# Fitting a helical minibinder to an acidic helix and a hydrophobic loop

A surface that mixes charged and oily groups poses two problems at once. Its carboxylates are costly to remove from water without a polar partner, while its hydrophobic side chains need close, well-shaped cover. The target here, a thioredoxin-like fold domain-containing protein from Bacteroidota, presents both to a 79-residue minibinder. All structures and outcomes described are computational predictions, and none comes from an assay.

Target sequence: MRKLLIPLVLFASLTLSAQKGKIFPEIKGITLENKPLNLPIRNGKQTVVAIAYHRGAEDELKKWLNPLYYTFIKKEKGSGNFDVSEIYDVNFVFVPMISGFKKIANDFKAGTQKEFWPYIMDTEKSDIKATQEQLGAKDNKIPYFYVLDKDGKVLEVVTGNYSEEKMDKLEDAVE

Starting binder: MTFEELLEKLGDKSPEVRRIAKRIAANQAAKTGIKISEEDAKKLLKIRDKIAEAKEAGDEEKYHLARIEFRGVFRKAIR

Folding the sequences together gives this model.
Amino acid sequence: MRKLLIPLVLFASLTLSAQKGKIFPEIKGITLENKPLNLPIRNGKQTVVAIAYHRGAEDELKKWLNPLYYTFIKKEKGSGNFDVSEIYDVNFVFVPMISGFKKIANDFKAGTQKEFWPYIMDTEKSDIKATQEQLGAKDNKIPYFYVLDKDGKVLEVVTGNYSEEKMDKLEDAVE
Amino acid sequence: MTFEELLEKLGDKSPEVRRIAKRIAANQAAKTGIKISEEDAKKLLKIRDKIAEAKEAGDEEKYHLARIEFRGVFRKAIR
């Protein structure tokens, strides 16, 4: 009888991809432009979430900022051969470890361009920690990246240091 | 042109573009016998050149925009 419970627990705790298929936890927050922003976003579009669960992951998260911004947020009309503005019609949210502290939020603003601020979410530390626990994200030193479907279900998880292969993996999961 | 011929040409200047093409083909369950029109092959090779030039120039914005363009055009070409 004890052995029946062990396989279920091991299955849930051994796989990093166990985050796939979960519903992303509800988080209430505000943008760095002081506008309400709640996750998951349910407006008929997929969402890409880039999150640092701990201050130790923030430096690496910042290295992803320009690649993510140019890929998912900033789009230009094509040169007449192709219009890229419609390819990734997704919501995008950065969640650095600001935790409602005005000084940390102001320092983060000083280190980023104003164009990023509508996409940067400040929220309670307790909500970030609860989200981390609920999803099973165990490494405080790396950022986590999620592609969510329109209902908030996790379709893909990418983690760690920036690389183009990891960016490719995020893009593959976005429709 | 065949898919294998296109992959070889893409990789001449841009191994990352070859990697992207292989990923898209695998994800779309593209099977044997993928045929790429001459017109589409020319477009894709021009975009490869844009990607390689932007990378050498350190132009992150153009680099990522050209990568998006490549993915979109390639998906249509192999549909």

Binder helices 2 and 4 face the target's acidic helix, which carries Glu164, Asp168, Glu171 and Asp172. Helix 4 also reaches a second target helix around Tyr70 and a loop bearing Phe82, Val84, Ile87 and Tyr88. Each trial mutates the baseline, meaning the best design so far.

## Trial 1: E16D and R75K

Modelling E16D with R75K suggests better binding to the target. In binder helix 2, Asp16 is shorter than glutamate but remains near the like charge of target Glu164. In helix 4, Arg75 grazes target Tyr88 and Glu171, whereas Lys75 finds no lasting partner here.

The benefit may be indirect: binder Lys55 replaces Arg19 in a salt bridge with target Glu164, Arg67 meets target Met167, and Glu69 hydrogen-bonds to the backbone of target Asp83. Both mutations enter the baseline.

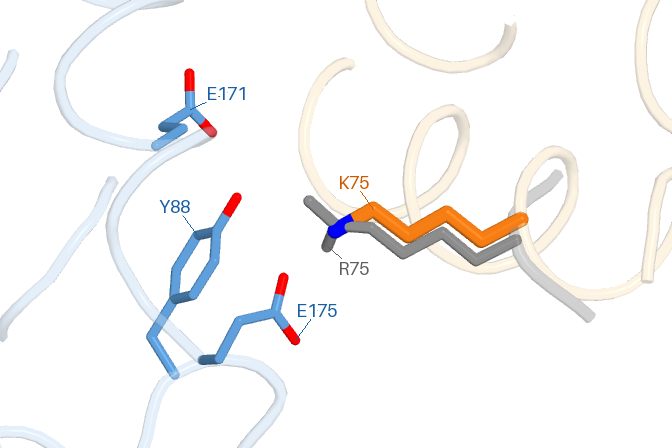
R75K near target Tyr88 and Glu171, with the old side chain gray, the new one orange and target residues blue. These views use one predicted model apiece and draw its polar contacts as dashes; a bond that most other predictions lack is treated as absent in the text.

## Trial 2: I68E and E69F

With I68E and E69F in place, the binder is predicted to bind far worse. In the baseline's helix 4, Ile68 rests against target Thr71 and Tyr88, while Glu69 contacts target Phe82 and the Asp83 backbone. The variant cannot be placed reliably, but burying a carboxylate and removing a hydrogen-bonding group are both plausible costs. The baseline stands.

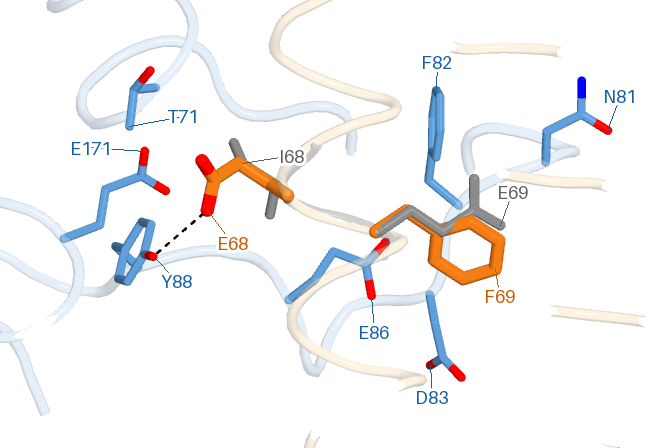
I68E and E69F among target Thr71, Phe82, Asp83 and Tyr88.

## Trial 3: K50L, L65F and R71E

For K50L, L65F and R71E, the prediction is a large impairment. Binder Lys50, in helix 3, hydrogen-bonds to the backbone of target Asn81 and, like Leu65 in helix 4, touches target Phe82. Binder Arg71 forms salt bridges with target Glu171 and Asp172, so a glutamate there would probably be repelled. With three changes and no dependable binding geometry, the cause remains uncertain. None is kept.

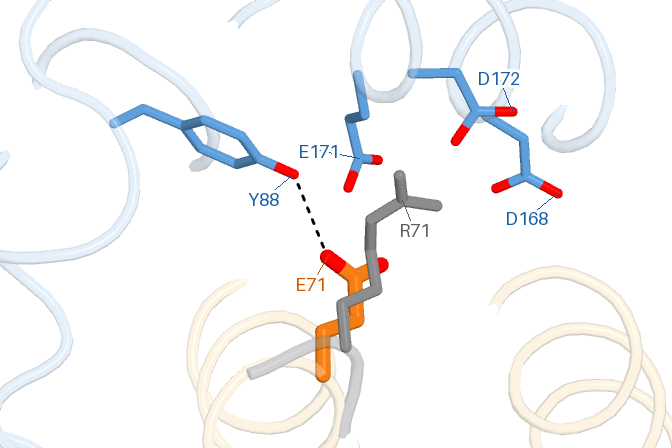
R71E beside target Tyr88, Asp168, Glu171 and Asp172.

## Trial 4: Q28R, H64Y and G72F

Modelling Q28R, H64Y and G72F suggests better binding. In helix 4, Tyr64 preserves histidine's contacts with target Pro67 and Tyr70 and adds a hydrogen bond to target Tyr162. Phe72 covers target Phe82 and Ile87, where glycine offers no side chain. Arg28, in a binder loop, has no stable contact, just as glutamine has none.

The added hydrogen bond and hydrophobic burial may outweigh the loss of polar contacts from binder Lys50 and Lys55, though their contributions cannot be separated. All three mutations join the baseline.

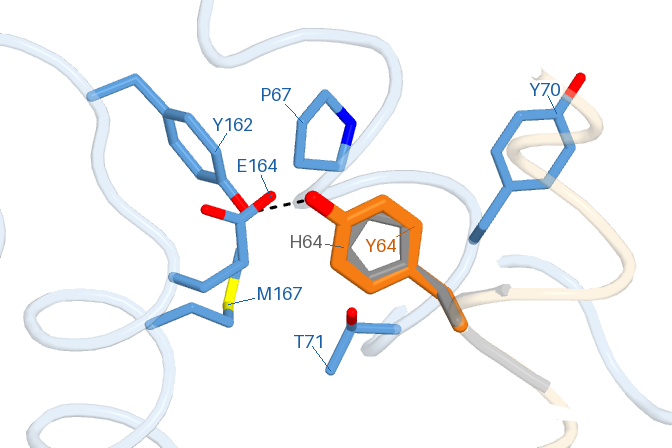
H64Y with target Pro67, Tyr70, Tyr162 and Glu164.

## Trial 5: L65Q and R71M

With L65Q and R71M in helix 4, the binder is expected to bind better. Leu65 touches only target Val84. Gln65 retains that contact, lies against target Lys75 and Glu76, and hydrogen-bonds to the backbone of target Lys74 and Glu76. An amide suits such a loop, whose peptide groups can be free to take partners.

Met71 stays against target Glu171 but gives up arginine's salt bridges and its hydrogen bond to target Tyr88. Meanwhile, binder Arg28 takes over from Arg23 in pairing with target Asp172, and Ile68 gains contact with target Lys75 and Val84. The gains apparently outweigh the losses, and both mutations are carried forward.

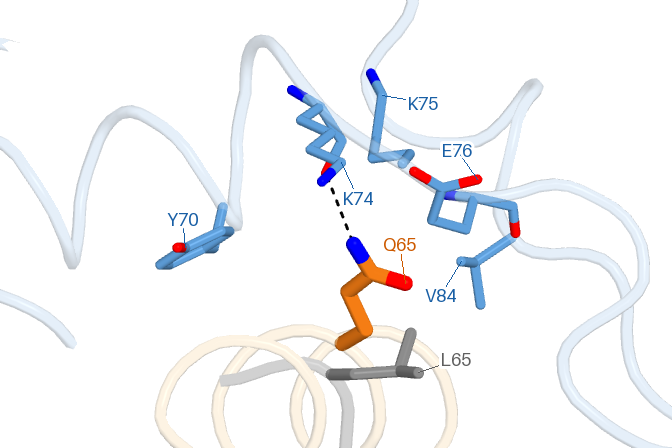
L65Q beside target Lys74, Lys75, Glu76 and Val84.

## Trial 6: I20V, N27F and A29G

The computed result of I20V, N27F and A29G is a large impairment. In helix 2, Asn27 hydrogen-bonds to target Asp172 and Ile20 brushes target Asp168, but neither replacement holds a contact. Loop position 29 has no lasting partner in either form. Binder Arg28 also loses target Asp172, and new salt bridges from binder Arg23 apparently fail to compensate. The baseline is retained.

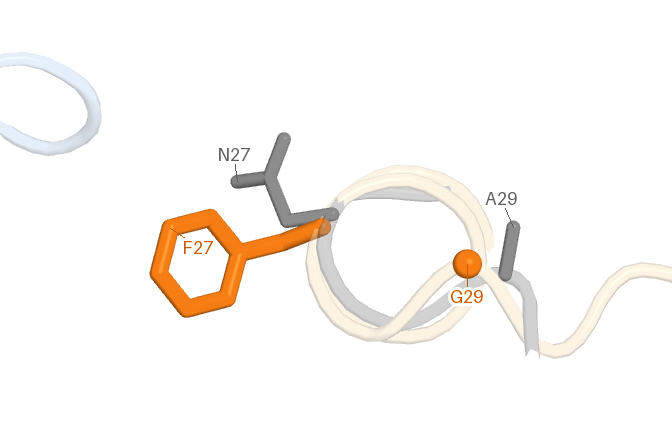
N27F and A29G, with the old binder laid onto the new pose and no target residue close enough to draw.

## Trial 7: N27F and E69A

Modelling N27F with E69A suggests much poorer binding. Binder Phe27 lies against target Asp172, but a phenyl ring cannot reproduce the amide's hydrogen bond. In helix 4, Ala69 loses glutamate's contact with target Phe82 and only grazes Val84. Either loss could matter, and neither mutation is kept.

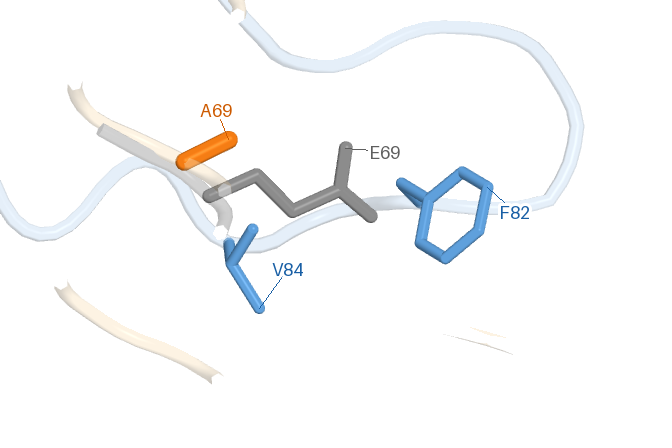
E69A near target Phe82 and Val84.

## Trial 8: L7I, I20V and N27F

With L7I, I20V and N27F in place, predicted binding is far weaker. Position 7, in helix 1, has no regular contact before or after, and Val20 skims target Asp168 as isoleucine does. The clearer change is at target Asp172, which again loses both binder Asn27 and Arg28 as partners. The baseline stays.

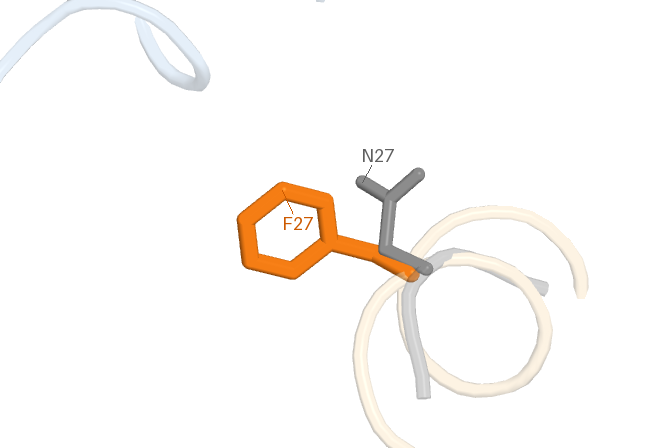
N27F, with the old binder superimposed on the new pose and no target residue within drawing range.

## Trial 9: I24N and F72Q

For I24N and F72Q, a large impairment is predicted. In helix 2, Asn24 loses isoleucine's faint contact with target Asp172. In helix 4, Gln72 merely skirts the loop where Phe72 covers target Phe82 and Ile87. A flexible amide probably suits this oily patch less well than a ring, although I24N may share the cost. Both are discarded.

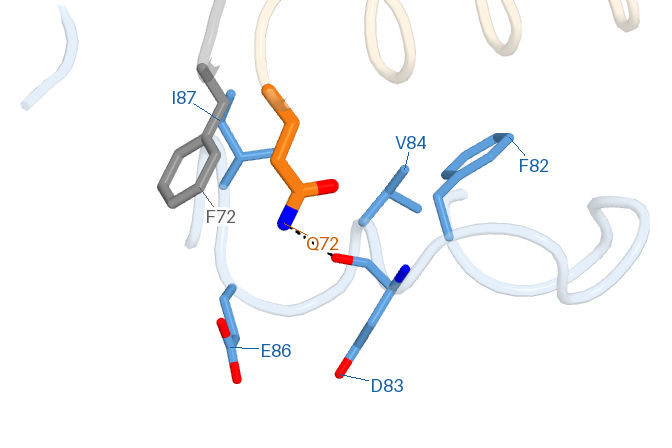
F72Q beside target Phe82, Val84 and Ile87.

## Trial 10: N27F and G33S

Modelling N27F with G33S points to much poorer binding. Binder loop position 33 makes no persistent contact as glycine or serine, though it could affect the loop's shape. Phe27 finds no partner, and both the Asn27 hydrogen bond and the Arg28 salt bridge to target Asp172 disappear. The baseline is unchanged.

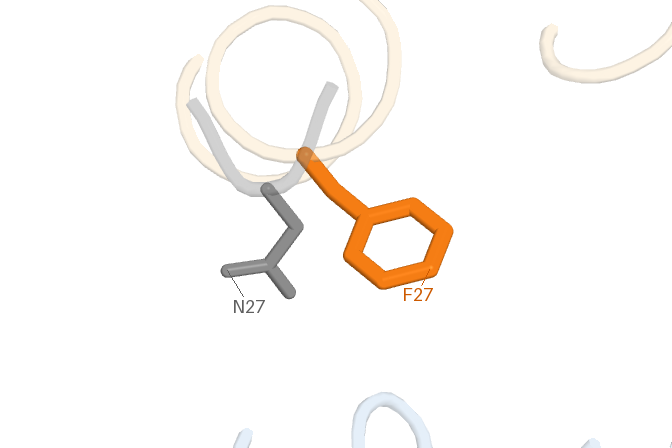
N27F, with the old binder overlaid on the new pose and no target residue near enough to show.

## Trial 11: I20V and N27F

With only I20V and N27F in place, the binder is still expected to bind far worse. Val20 keeps a marginal contact with target Asp168, while Phe27 only brushes target Asp172 and binder Arg28 loses its salt bridge there. The pair is set aside. N27F recurs in large losses with different companions, which makes it the likely cause, although it has not been tested alone.

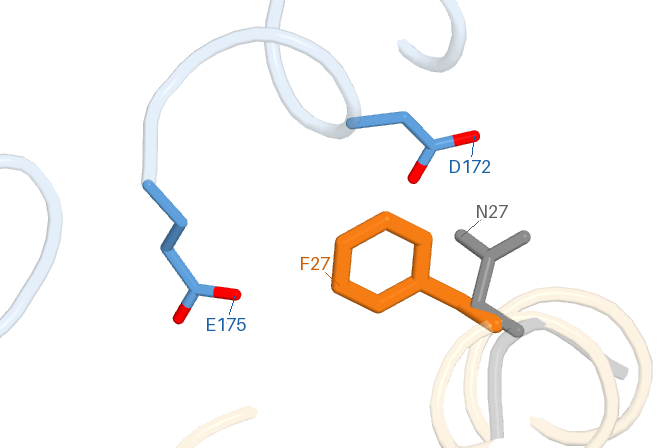
N27F near target Asp172 and Glu175, with the old binder laid onto the new pose.

## Trial 12: I20V, I68A and M71Y

Together, I20V, I68A and M71Y give a large predicted impairment. Val20 changes little at the interface. Ala68 still touches target Thr71 and Tyr88 but no longer reaches target Lys75, Val84 or Ile87. Tyr71 keeps contact with target Glu171 and adds hydrogen bonds to Asp168. Lost hydrophobic packing may outweigh those bonds, or the bulkier tyrosine may carry its own penalty. The baseline holds.

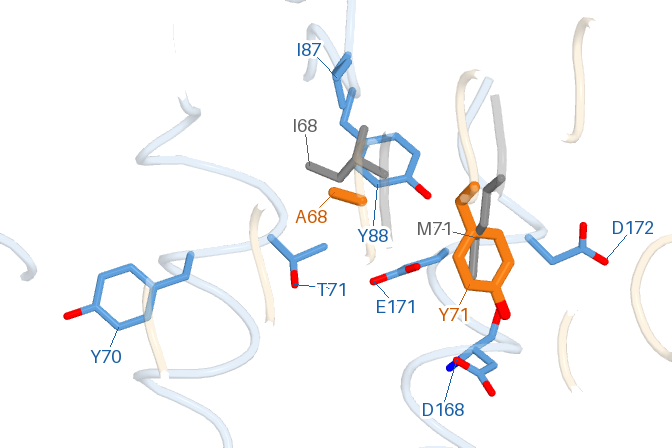
I68A and M71Y among target Thr71, Ile87, Tyr88, Asp168 and Glu171.

## Trial 13: I24Q, Y64F and R67L

Modelling I24Q, Y64F and R67L suggests far poorer binding. In the baseline, Arg67 of helix 4 bridges target Glu164, Asp168 and Glu171, Tyr64 hydrogen-bonds to target Tyr162 and Glu164, and Ile24 lightly touches target Asp172. Removing the charge and the hydroxyl plausibly leaves polar target groups unpartnered, but the variant's placement is too uncertain to confirm this. None is adopted.

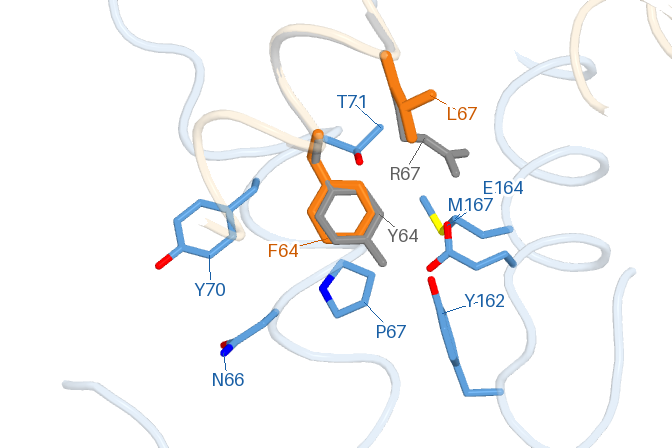
Y64F and R67L near target Tyr70, Tyr162 and Glu164, with the variant laid onto the earlier design's pose.

## Trial 14: R19D and Y64F

With R19D and Y64F in place, computed binding is much weaker. In helix 2, Arg19 pairs with target Glu164 and Asp168, whereas Asp19 shares their charge and holds no contact. Phe64 still rests on target Pro67 and Tyr70 but lacks tyrosine's hydrogen bonds. Binder Asn27 also loses its bond to target Asp172. Either mutation could be responsible, and the baseline remains.

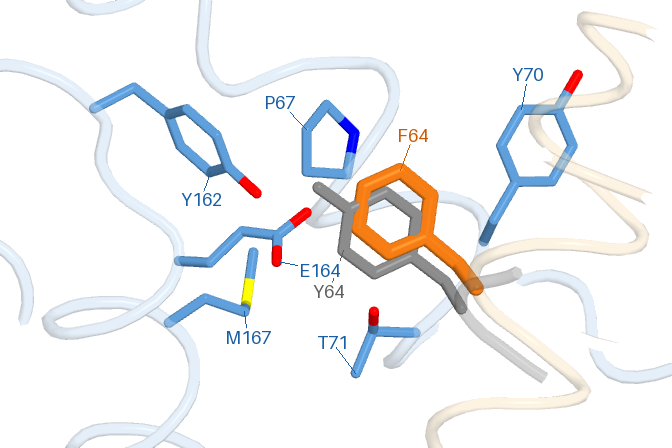
Y64F with target Pro67, Tyr70, Tyr162 and Glu164.

## Trial 15: I20A, R23Q and E69R

The prediction for I20A, R23Q and E69R is a large impairment. In the baseline's helix 2, Ile20 grazes target Asp168 and Arg23 lies along target Asp168 and Lys169. In helix 4, Glu69 touches target Phe82. Losing a positive charge beside the acidic helix may hurt, but no reliable complex emerges to explain the result. The mutations are dropped.

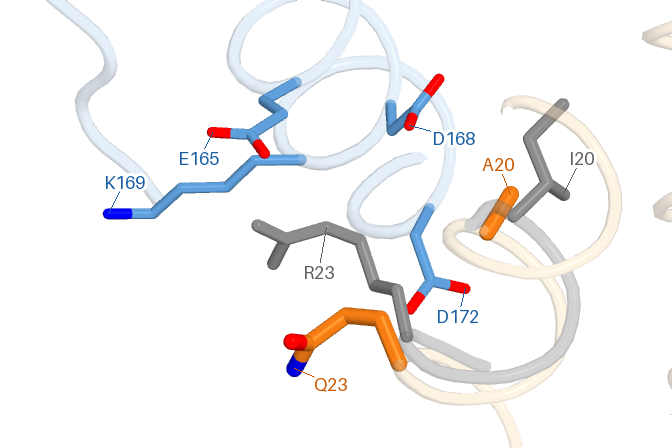
R23Q and I20A near target Asp168, Lys169 and Asp172, with the variant laid onto the earlier design's pose.

## The design with E16D, Q28R, H64Y, L65Q, R71M, G72F and R75K

The best design overall is the baseline from trial 5. It is predicted to bind far better than the starting binder, and its interface is modelled with confidence.

Final binder: MTFEELLEKLGDKSPDVRRIAKRIAANRAAKTGIKISEEDAKKLLKIRDKIAEAKEAGDEEKYYQARIEFMFVFKKAIR

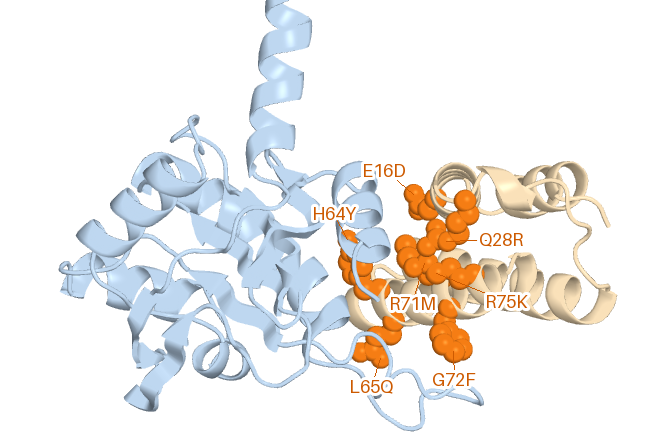
The final complex, with the target pale blue, the binder pale orange and side chains that differ from the start as orange spheres.

## What this target asks of a binder

Along the target's acidic helix, the predictions favor positive charges and hydrogen-bond donors. Binder Arg19 and Arg67 pair with target Glu164 and Asp168, while binder Asn27, Arg28 and Lys75 converge on target Asp172 in the final model. Not every salt bridge is needed, since methionine serves at binder position 71 when accompanied by Gln65.

Against the target's hydrophobic loop, they favor substantial nonpolar side chains, namely binder Ile68 and Phe72. Nearby, they favor residues that both pack and hydrogen-bond: binder Tyr64 beside target Tyr70 and Tyr162, and binder Gln65 along the loop backbone.

Because every trial combines mutations, these assignments are inferences. The predictions argue against acids at binder positions 19, 68 and 71, phenylalanine at 27, stripping the polar groups from 64 and 67, and small or polar side chains at 68 and 72.